Scientist: The target is an antibiotic biosynthesis monooxygenase from a Geodermatophilaceae bacterium, with the sequence MIIVLAQASARPEHRDALAEALTRASVTSRNDPGCLAYSFHSDVEDANAFTSIERWENREDLDAHLATPHVAELIGGLQGKVTGPPVITVYEVSSSSVVG

The starting binder is a nanobody, numbered sequentially along its chain: EVQLVESGGGLVQPGGSLRLSCAASGFDEGIEIMAWFRQAPGKEREGVSGINTKSGKTYYADSVKGRFTISSDNAKNTVYLQMNSLRPEDTAVYYCARTLFVVSGFLNPNYVFYWGKGTLVTVSS

Computed backbone of the complex, before any changes:
């Protein structure tokens, strides 16, 4: 199982447009094979800061997702709307359990 | 302000060598995944080589494997492409690129976040 965090900051004048694009990307991405969870989150202390929280069955499914046309469209749509390139971190999970 | 500045292009005879440089500036952190793409006249832009400057992992298009070598100098935020055994089909404008990721060893231009202006390489007798 893989966890992915993608972090990006909107330019203030494009914040709402970015949020809308990220919402559509979340809906589409949840339908990609191997996607266990996918959502974007706005930082409560900085409305321009967005983070995805993603869970993928395995690296192959993540790679297939990244190769889709809809991901390419999302990335192309970020140009000019964010303050810098998104930071994307992959975590390979060895184990997980619910607290308690 | 992010800038990618290529240099080292020029005219060279078949079998010759050139070394391209890409100086990156304006990033908050060092460069991570950098790549070279090229576009020959009448063709689409294609990936040539890439490097993850933190892990050292490199990527090469099949057409350049064994002839081209990508490297980085992280202290200078500079990426290099050493091109040996050049052929006429290597003639193209070469672009430095900051890409977000590489999938299955493939350098897809749709994942490039910043492009340089390009430097022309002509391989001709």

Where does it sit?

Colleague: On a largely nonpolar patch of the target, comprising helical residues from D63 to L78, loop residues from Q79 to P86, and I88 on a strand. The binder reaches it through CDR3, from L100 to Y114. All structures and binding changes here are computed, not measured.

Scientist: What does the binder swap Y114->R do?

Colleague: It is predicted to leave binding about the same. Y114 rests on the target's P85, whereas arginine finds no steady partner. The binder's D28 and I31 pick up P85, while its L100 and F113 lose some packing. The tyrosine seems dispensable, and the parent sequence stays.

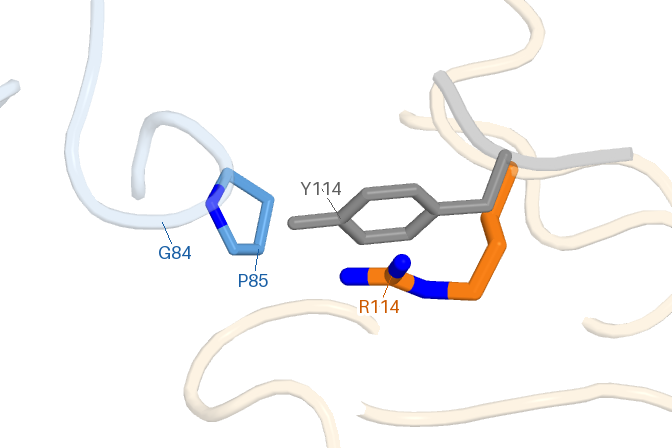
Y114->R beside target G84 and P85, with the old side chain gray, the new one orange and target residues blue. Throughout, dashed lines are the polar contacts of just the one model drawn; the discussion ignores those that don't recur across predictions.

Scientist: What about R98->M/F113->T, both in CDR3?

Colleague: That pair is predicted to impair binding severely. R98 only grazes the target's P85, but F113 covers L78, Q79, V82 and G84 through P86. The variant has no reliable docked structure. Small, polar threonine probably cannot replace that broad ring, though the trial doesn't separate the swaps.

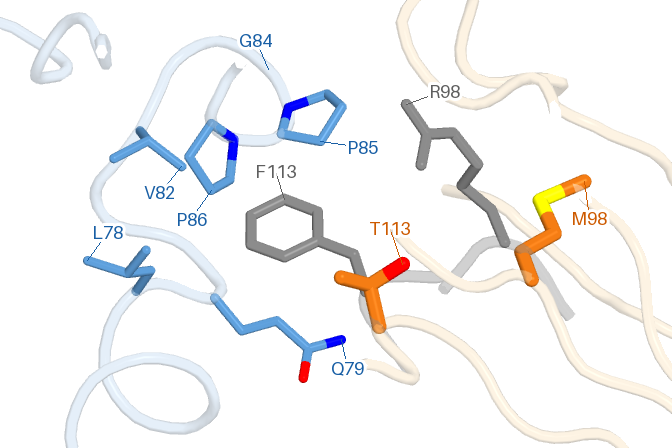
R98->M/F113->T near target L78, Q79, V82 and G84 through P86.

Scientist: And L100->E/Y111->P/F113->Y?

Colleague: These too are predicted to impair binding greatly, leaving the binder's placement uncertain. In the parent sequence, L100 lies against the target's I75, P85 and P86. Y111 touches A72 and I75 and hydrogen bonds to the backbone of L66. The swaps bring charge to a greasy surface, replace a hydrogen-bonding ring with backbone-constraining proline, and add a hydroxyl to F113. Any could contribute.

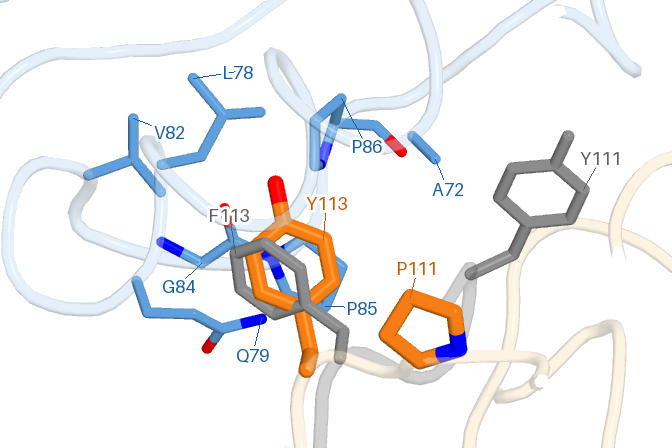
Y111->P/F113->Y, laid onto the earlier design's pose, with target A72, L78, Q79, V82, P85 and P86.

Scientist: What happens with Y111->D alone?

Colleague: It is predicted to impair binding sharply, and no trustworthy complex emerges. Aspartate is probably too short to cover the target's A72 and I75 as tyrosine does. Being negatively charged, it also cannot normally donate a hydrogen bond to a backbone carbonyl such as that of L66.

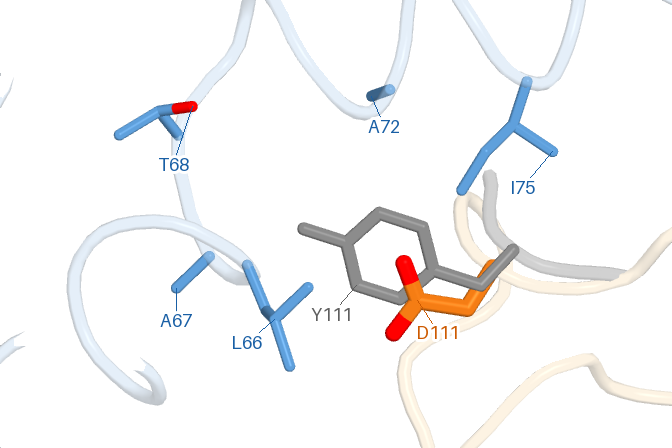
Y111->D beside target L66, A67, T68, A72 and I75.

Scientist: How does Y111->I/F113->Q fare?

Colleague: The pair is predicted to impair binding heavily. Isoleucine is hydrophobic but lacks tyrosine's flat face and hydroxyl, while glutamine offers a polar amide to the target loop that phenylalanine covers. Losing both rings is a plausible cause, but without a dependable pose the new contacts are unknown.

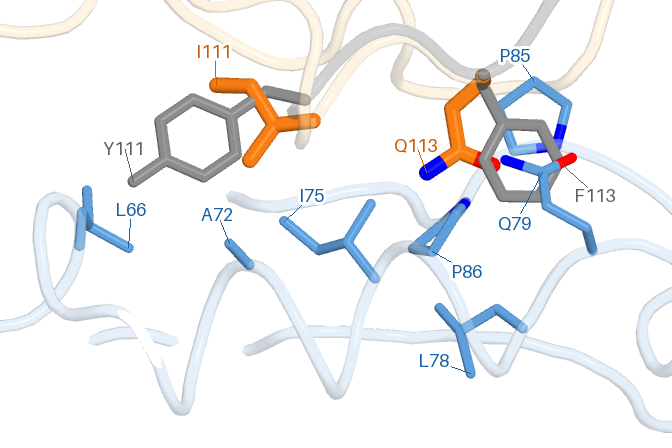
Y111->I/F113->Q, laid onto the earlier design's pose, with target L66, A72, I75, L78, Q79, P85 and P86.

Scientist: What about L100->D?

Colleague: This swap is predicted to impair binding by a wide margin. Leucine spans the target's I75, P85 and P86, whose side chains offer nothing to compensate a buried charge. Aspartate would have to shed water there for little return, which may explain why the variant cannot be placed with confidence.

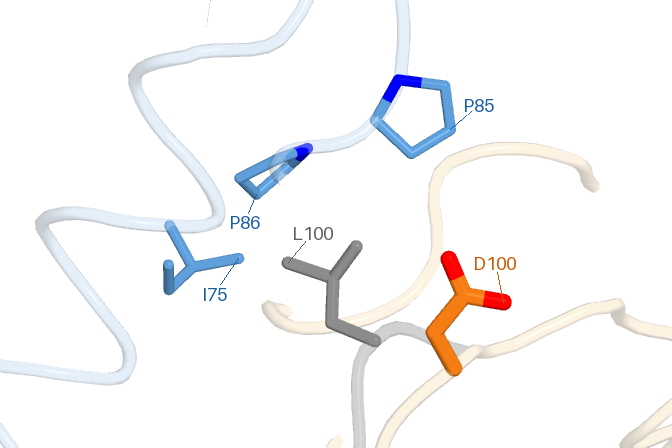
L100->D beside target I75, P85 and P86.

Scientist: And R98->T/L100->R?

Colleague: Again the swaps are predicted to impair binding greatly, with no reliable pose. R98's light touch on the target's P85 seems less to lose than L100's packing. I suspect that surface dislikes either charge, although the change at 98 prevents blaming the new arginine alone.

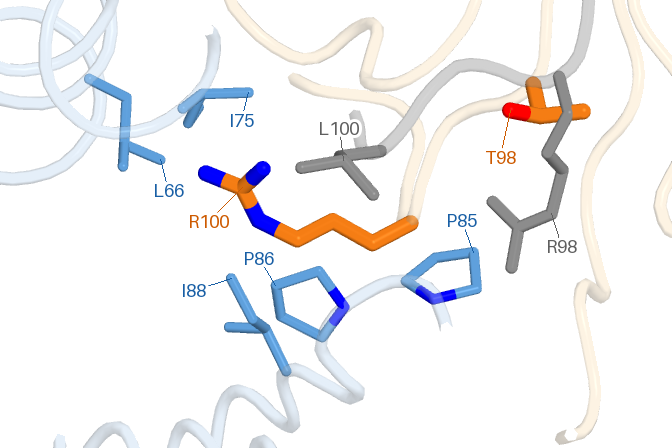
R98->T/L100->R near target L66, I75, P85, P86 and I88.

Scientist: What does Y111->H/F113->T give?

Colleague: It is predicted to impair binding severely, and the docking is uncertain. Histidine retains a ring and a possible hydrogen-bond donor near the target's L66, whereas threonine gives up most of the bulk facing P85 and P86. F113->T appears in an earlier failed pair, so suspicion falls there, but histidine's own effect is unresolved.

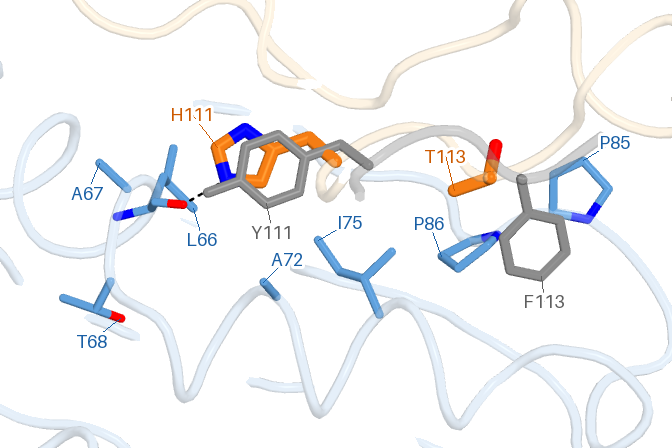
Y111->H/F113->T with target L66, A67, T68, A72, I75, P85 and P86.

Scientist: How about Y111->E?

Colleague: Glutamate is predicted to impair binding, though less drastically than aspartate. It reaches farther, but likewise puts a negative charge where tyrosine meets the target's L66 backbone, A72 and I75. That mismatch probably accounts for the loss. Neither acid gives a reliable complex, so contacts cannot explain their difference.

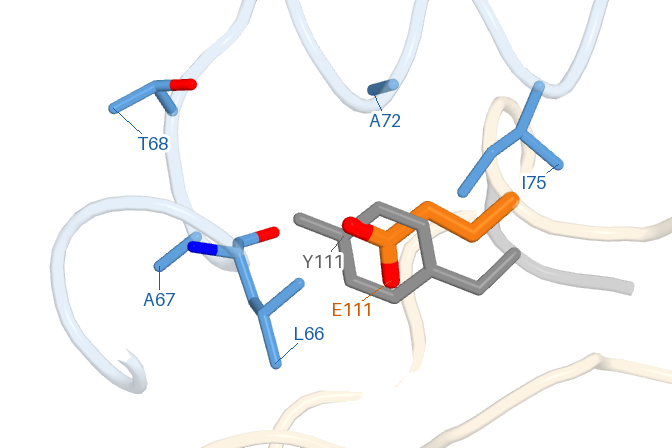
Y111->E beside target L66, A67, T68, A72 and I75.

Scientist: And L100->Q/Y111->V?

Colleague: Together they are predicted to impair binding, again without a well-defined pose. Glutamine is neutral but still polar for the target's I75, P85 and P86. Valine has neither tyrosine's reach nor a side-chain donor for the L66 backbone. Either could matter. The parent sequence is still the starting design.

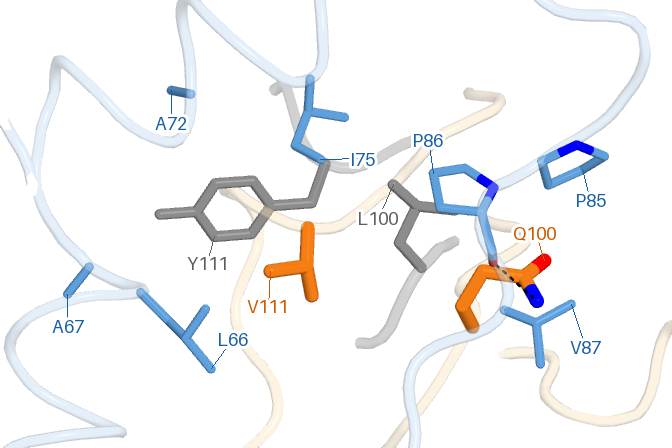
L100->Q/Y111->V with target L66, A67, A72, I75 and P85 through V87.

Scientist: What comes of R98->K/Y114->F?

Colleague: Binding is predicted to be essentially unchanged. Phenylalanine rests on the target's P85 just as tyrosine does, so the hydroxyl appears unnecessary. Lysine keeps the positive charge and loses only a faint contact with that proline. Neither swap is carried forward.

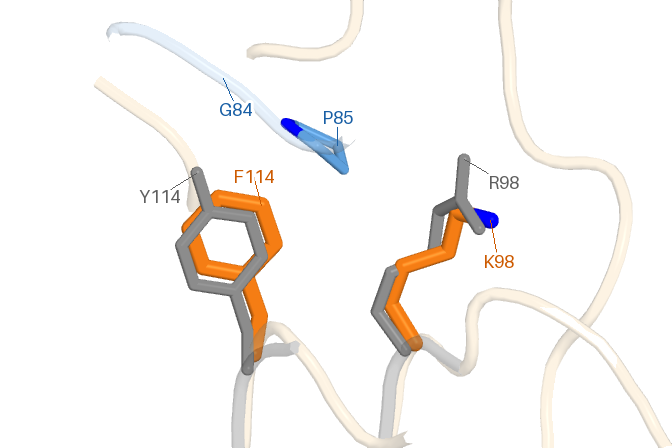
R98->K/Y114->F near target G84 and P85.

Scientist: What about F113->W?

Colleague: It is predicted to improve binding. Tryptophan keeps phenylalanine's contacts with the target's L78, Q79, V82 and G84 through P86, extends to I75, and makes a backbone hydrogen bond with Q79. The binder's I31 also settles against P85. The larger ring system likely fills the space between helix and loop more fully. This becomes the parent sequence.

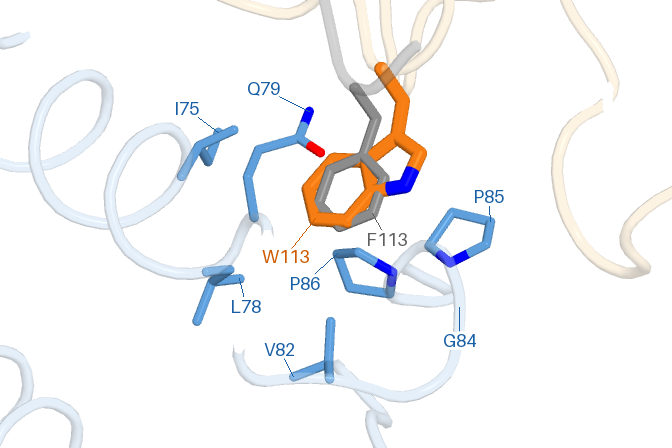
F113->W among target I75, L78, Q79, V82 and G84 through P86.

Scientist: On that background, what does Y111->F do?

Colleague: It is predicted to make little difference to binding. Phenylalanine still lies against the target's A72 and I75, but the hydrogen bond to L66 disappears. With an aromatic ring in place, that bond is apparently optional, so its loss alone is unlikely to explain the results with the acids. Y111 stays.

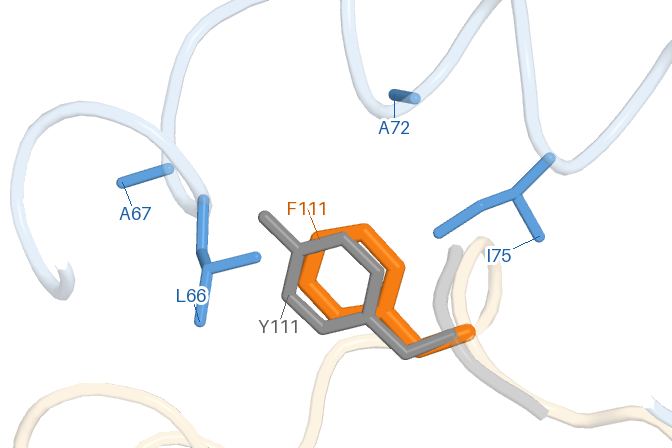
Y111->F beside target L66, A67, A72 and I75.

Scientist: And G30->S, in CDR1?

Colleague: Binding is predicted to stay about level. Glycine skims the target's V87, and serine skims both V87 and P85, while the binder's F101 loses contact with I75. Position 30 seems too peripheral for a small side chain to matter much. The parent sequence is unchanged.

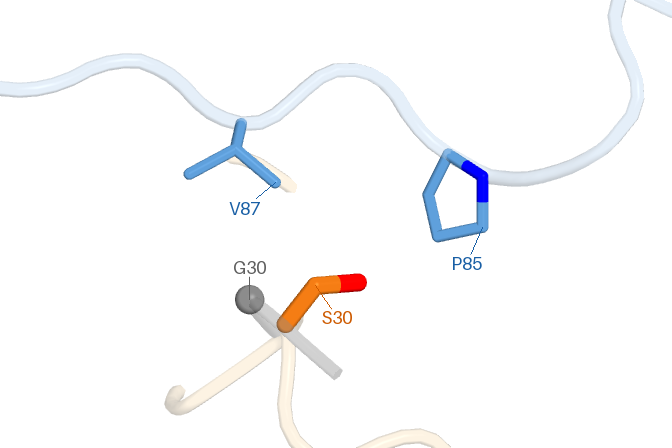
G30->S near target P85 and V87.

Scientist: How does I31->Y/L100->P/Y111->F turn out?

Colleague: It is predicted to impair binding markedly. Tyrosine at 31 only brushes the target's P85, where isoleucine sits snugly. Proline at 100 touches P85 but gives up leucine's contacts with I75 and P86. F111 loses the L66 hydrogen bond and meets V71 and I75 instead of A72 and I75. The binder's F101, W113 and Y114 also lose contacts, suggesting a shifted CDR3. Since Y111->F is tolerated alone, the other swaps, or the combination, are the likelier cause.

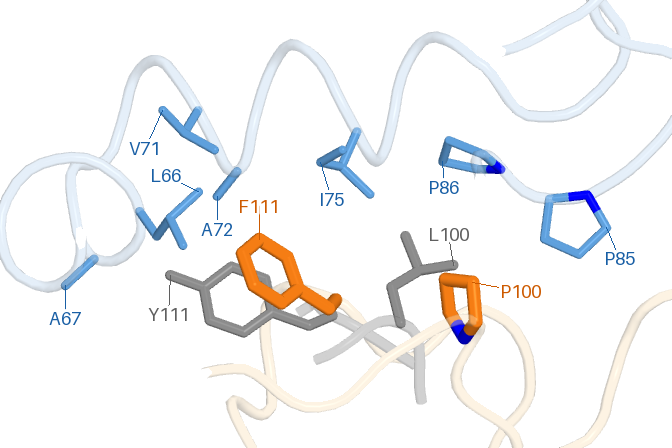
L100->P/Y111->F with target L66, A67, V71, A72, I75, P85 and P86.

Scientist: What about Y111->H/V112->G?

Colleague: The pair is predicted to improve binding. Histidine preserves the hydrogen bond to the target's L66 backbone but loses the packing on A72 and I75. Position 112 only grazes Q79 in both the parent sequence and the variant, so contacts don't explain the gain. Glycine might let the loop relax beside W113, but neither swap can take sole credit. Histidine is evidently acceptable in this setting, unlike alongside T113, and both swaps join the parent sequence.

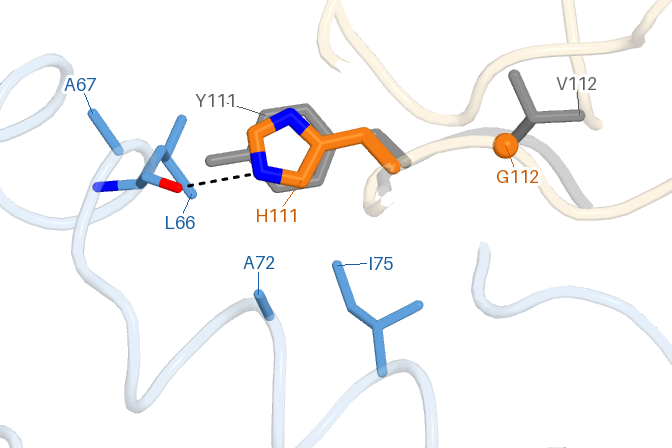
Y111->H/V112->G near target L66, A67, A72 and I75.

Scientist: And G30->S/T99->M/V103->A?

Colleague: These are predicted to improve binding as well. Neither S30 nor M99 holds a steady target contact, while alanine at 103 keeps valine's contacts with the target's D63 and L66. The binder's S104 gains a backbone hydrogen bond with D63, and L100 regains contact with P85. The smaller side chain at 103 may let the loop approach the helix more closely. That is an inference, since only G30->S has its own trial, with little effect on an earlier parent sequence. All three are kept.

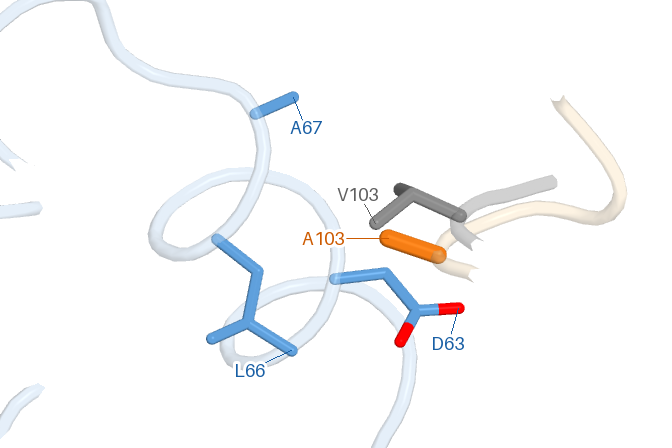
V103->A beside target D63, L66 and A67.

Scientist: Which design comes out best overall?

Colleague: The one carrying G30->S/T99->M/V103->A/Y111->H/V112->G/F113->W. Together these swaps are predicted to improve binding greatly over the start, and the modelled interface is confident. Its sequence is EVQLVESGGGLVQPGGSLRLSCAASGFDESIEIMAWFRQAPGKEREGVSGINTKSGKTYYADSVKGRFTISSDNAKNTVYLQMNSLRPEDTAVYYCARMLFVASGFLNPNHGWYWGKGTLVTVSS

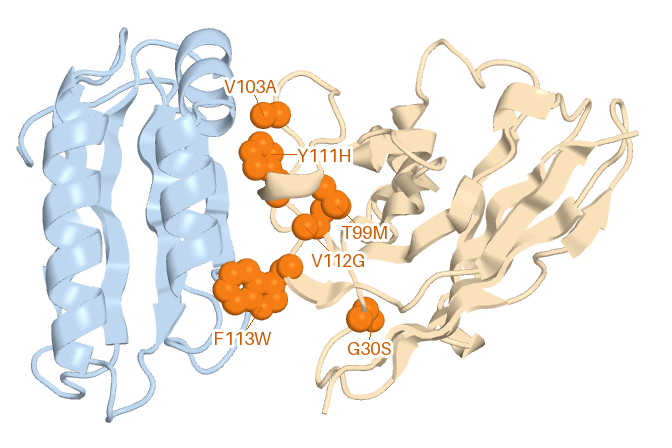
The whole final complex, with the target pale blue, the binder pale orange and side chains that differ from the start as orange spheres.

Scientist: So what does this target want from a binder?

Colleague: The predictions favor a CDR3 that lays hydrophobic side chains across the helix and adjoining loop. Binder position 113 suits a large aromatic, with tryptophan reaching from the target's I75 to P86. Leucine suits position 100, against I75, P85 and P86. F101 covers L66, I75 and I88, and N110 touches A72, though no trial varies either.

At binder position 111 they favor an aromatic ring: tyrosine, phenylalanine, or histidine accompanied by G112. Alanine at 103 belongs to the best combination, alongside the backbone hydrogen bond from S104 to the target's D63. Positions 30 and 114 look more forgiving, and 98 accepts lysine.

The predictions argue most directly against aspartate at 100 and either acid at 111. On the evidence of combined swaps, they also disfavor other polar residues or proline at 100, nonaromatic replacements at 111, and smaller polar side chains at 113.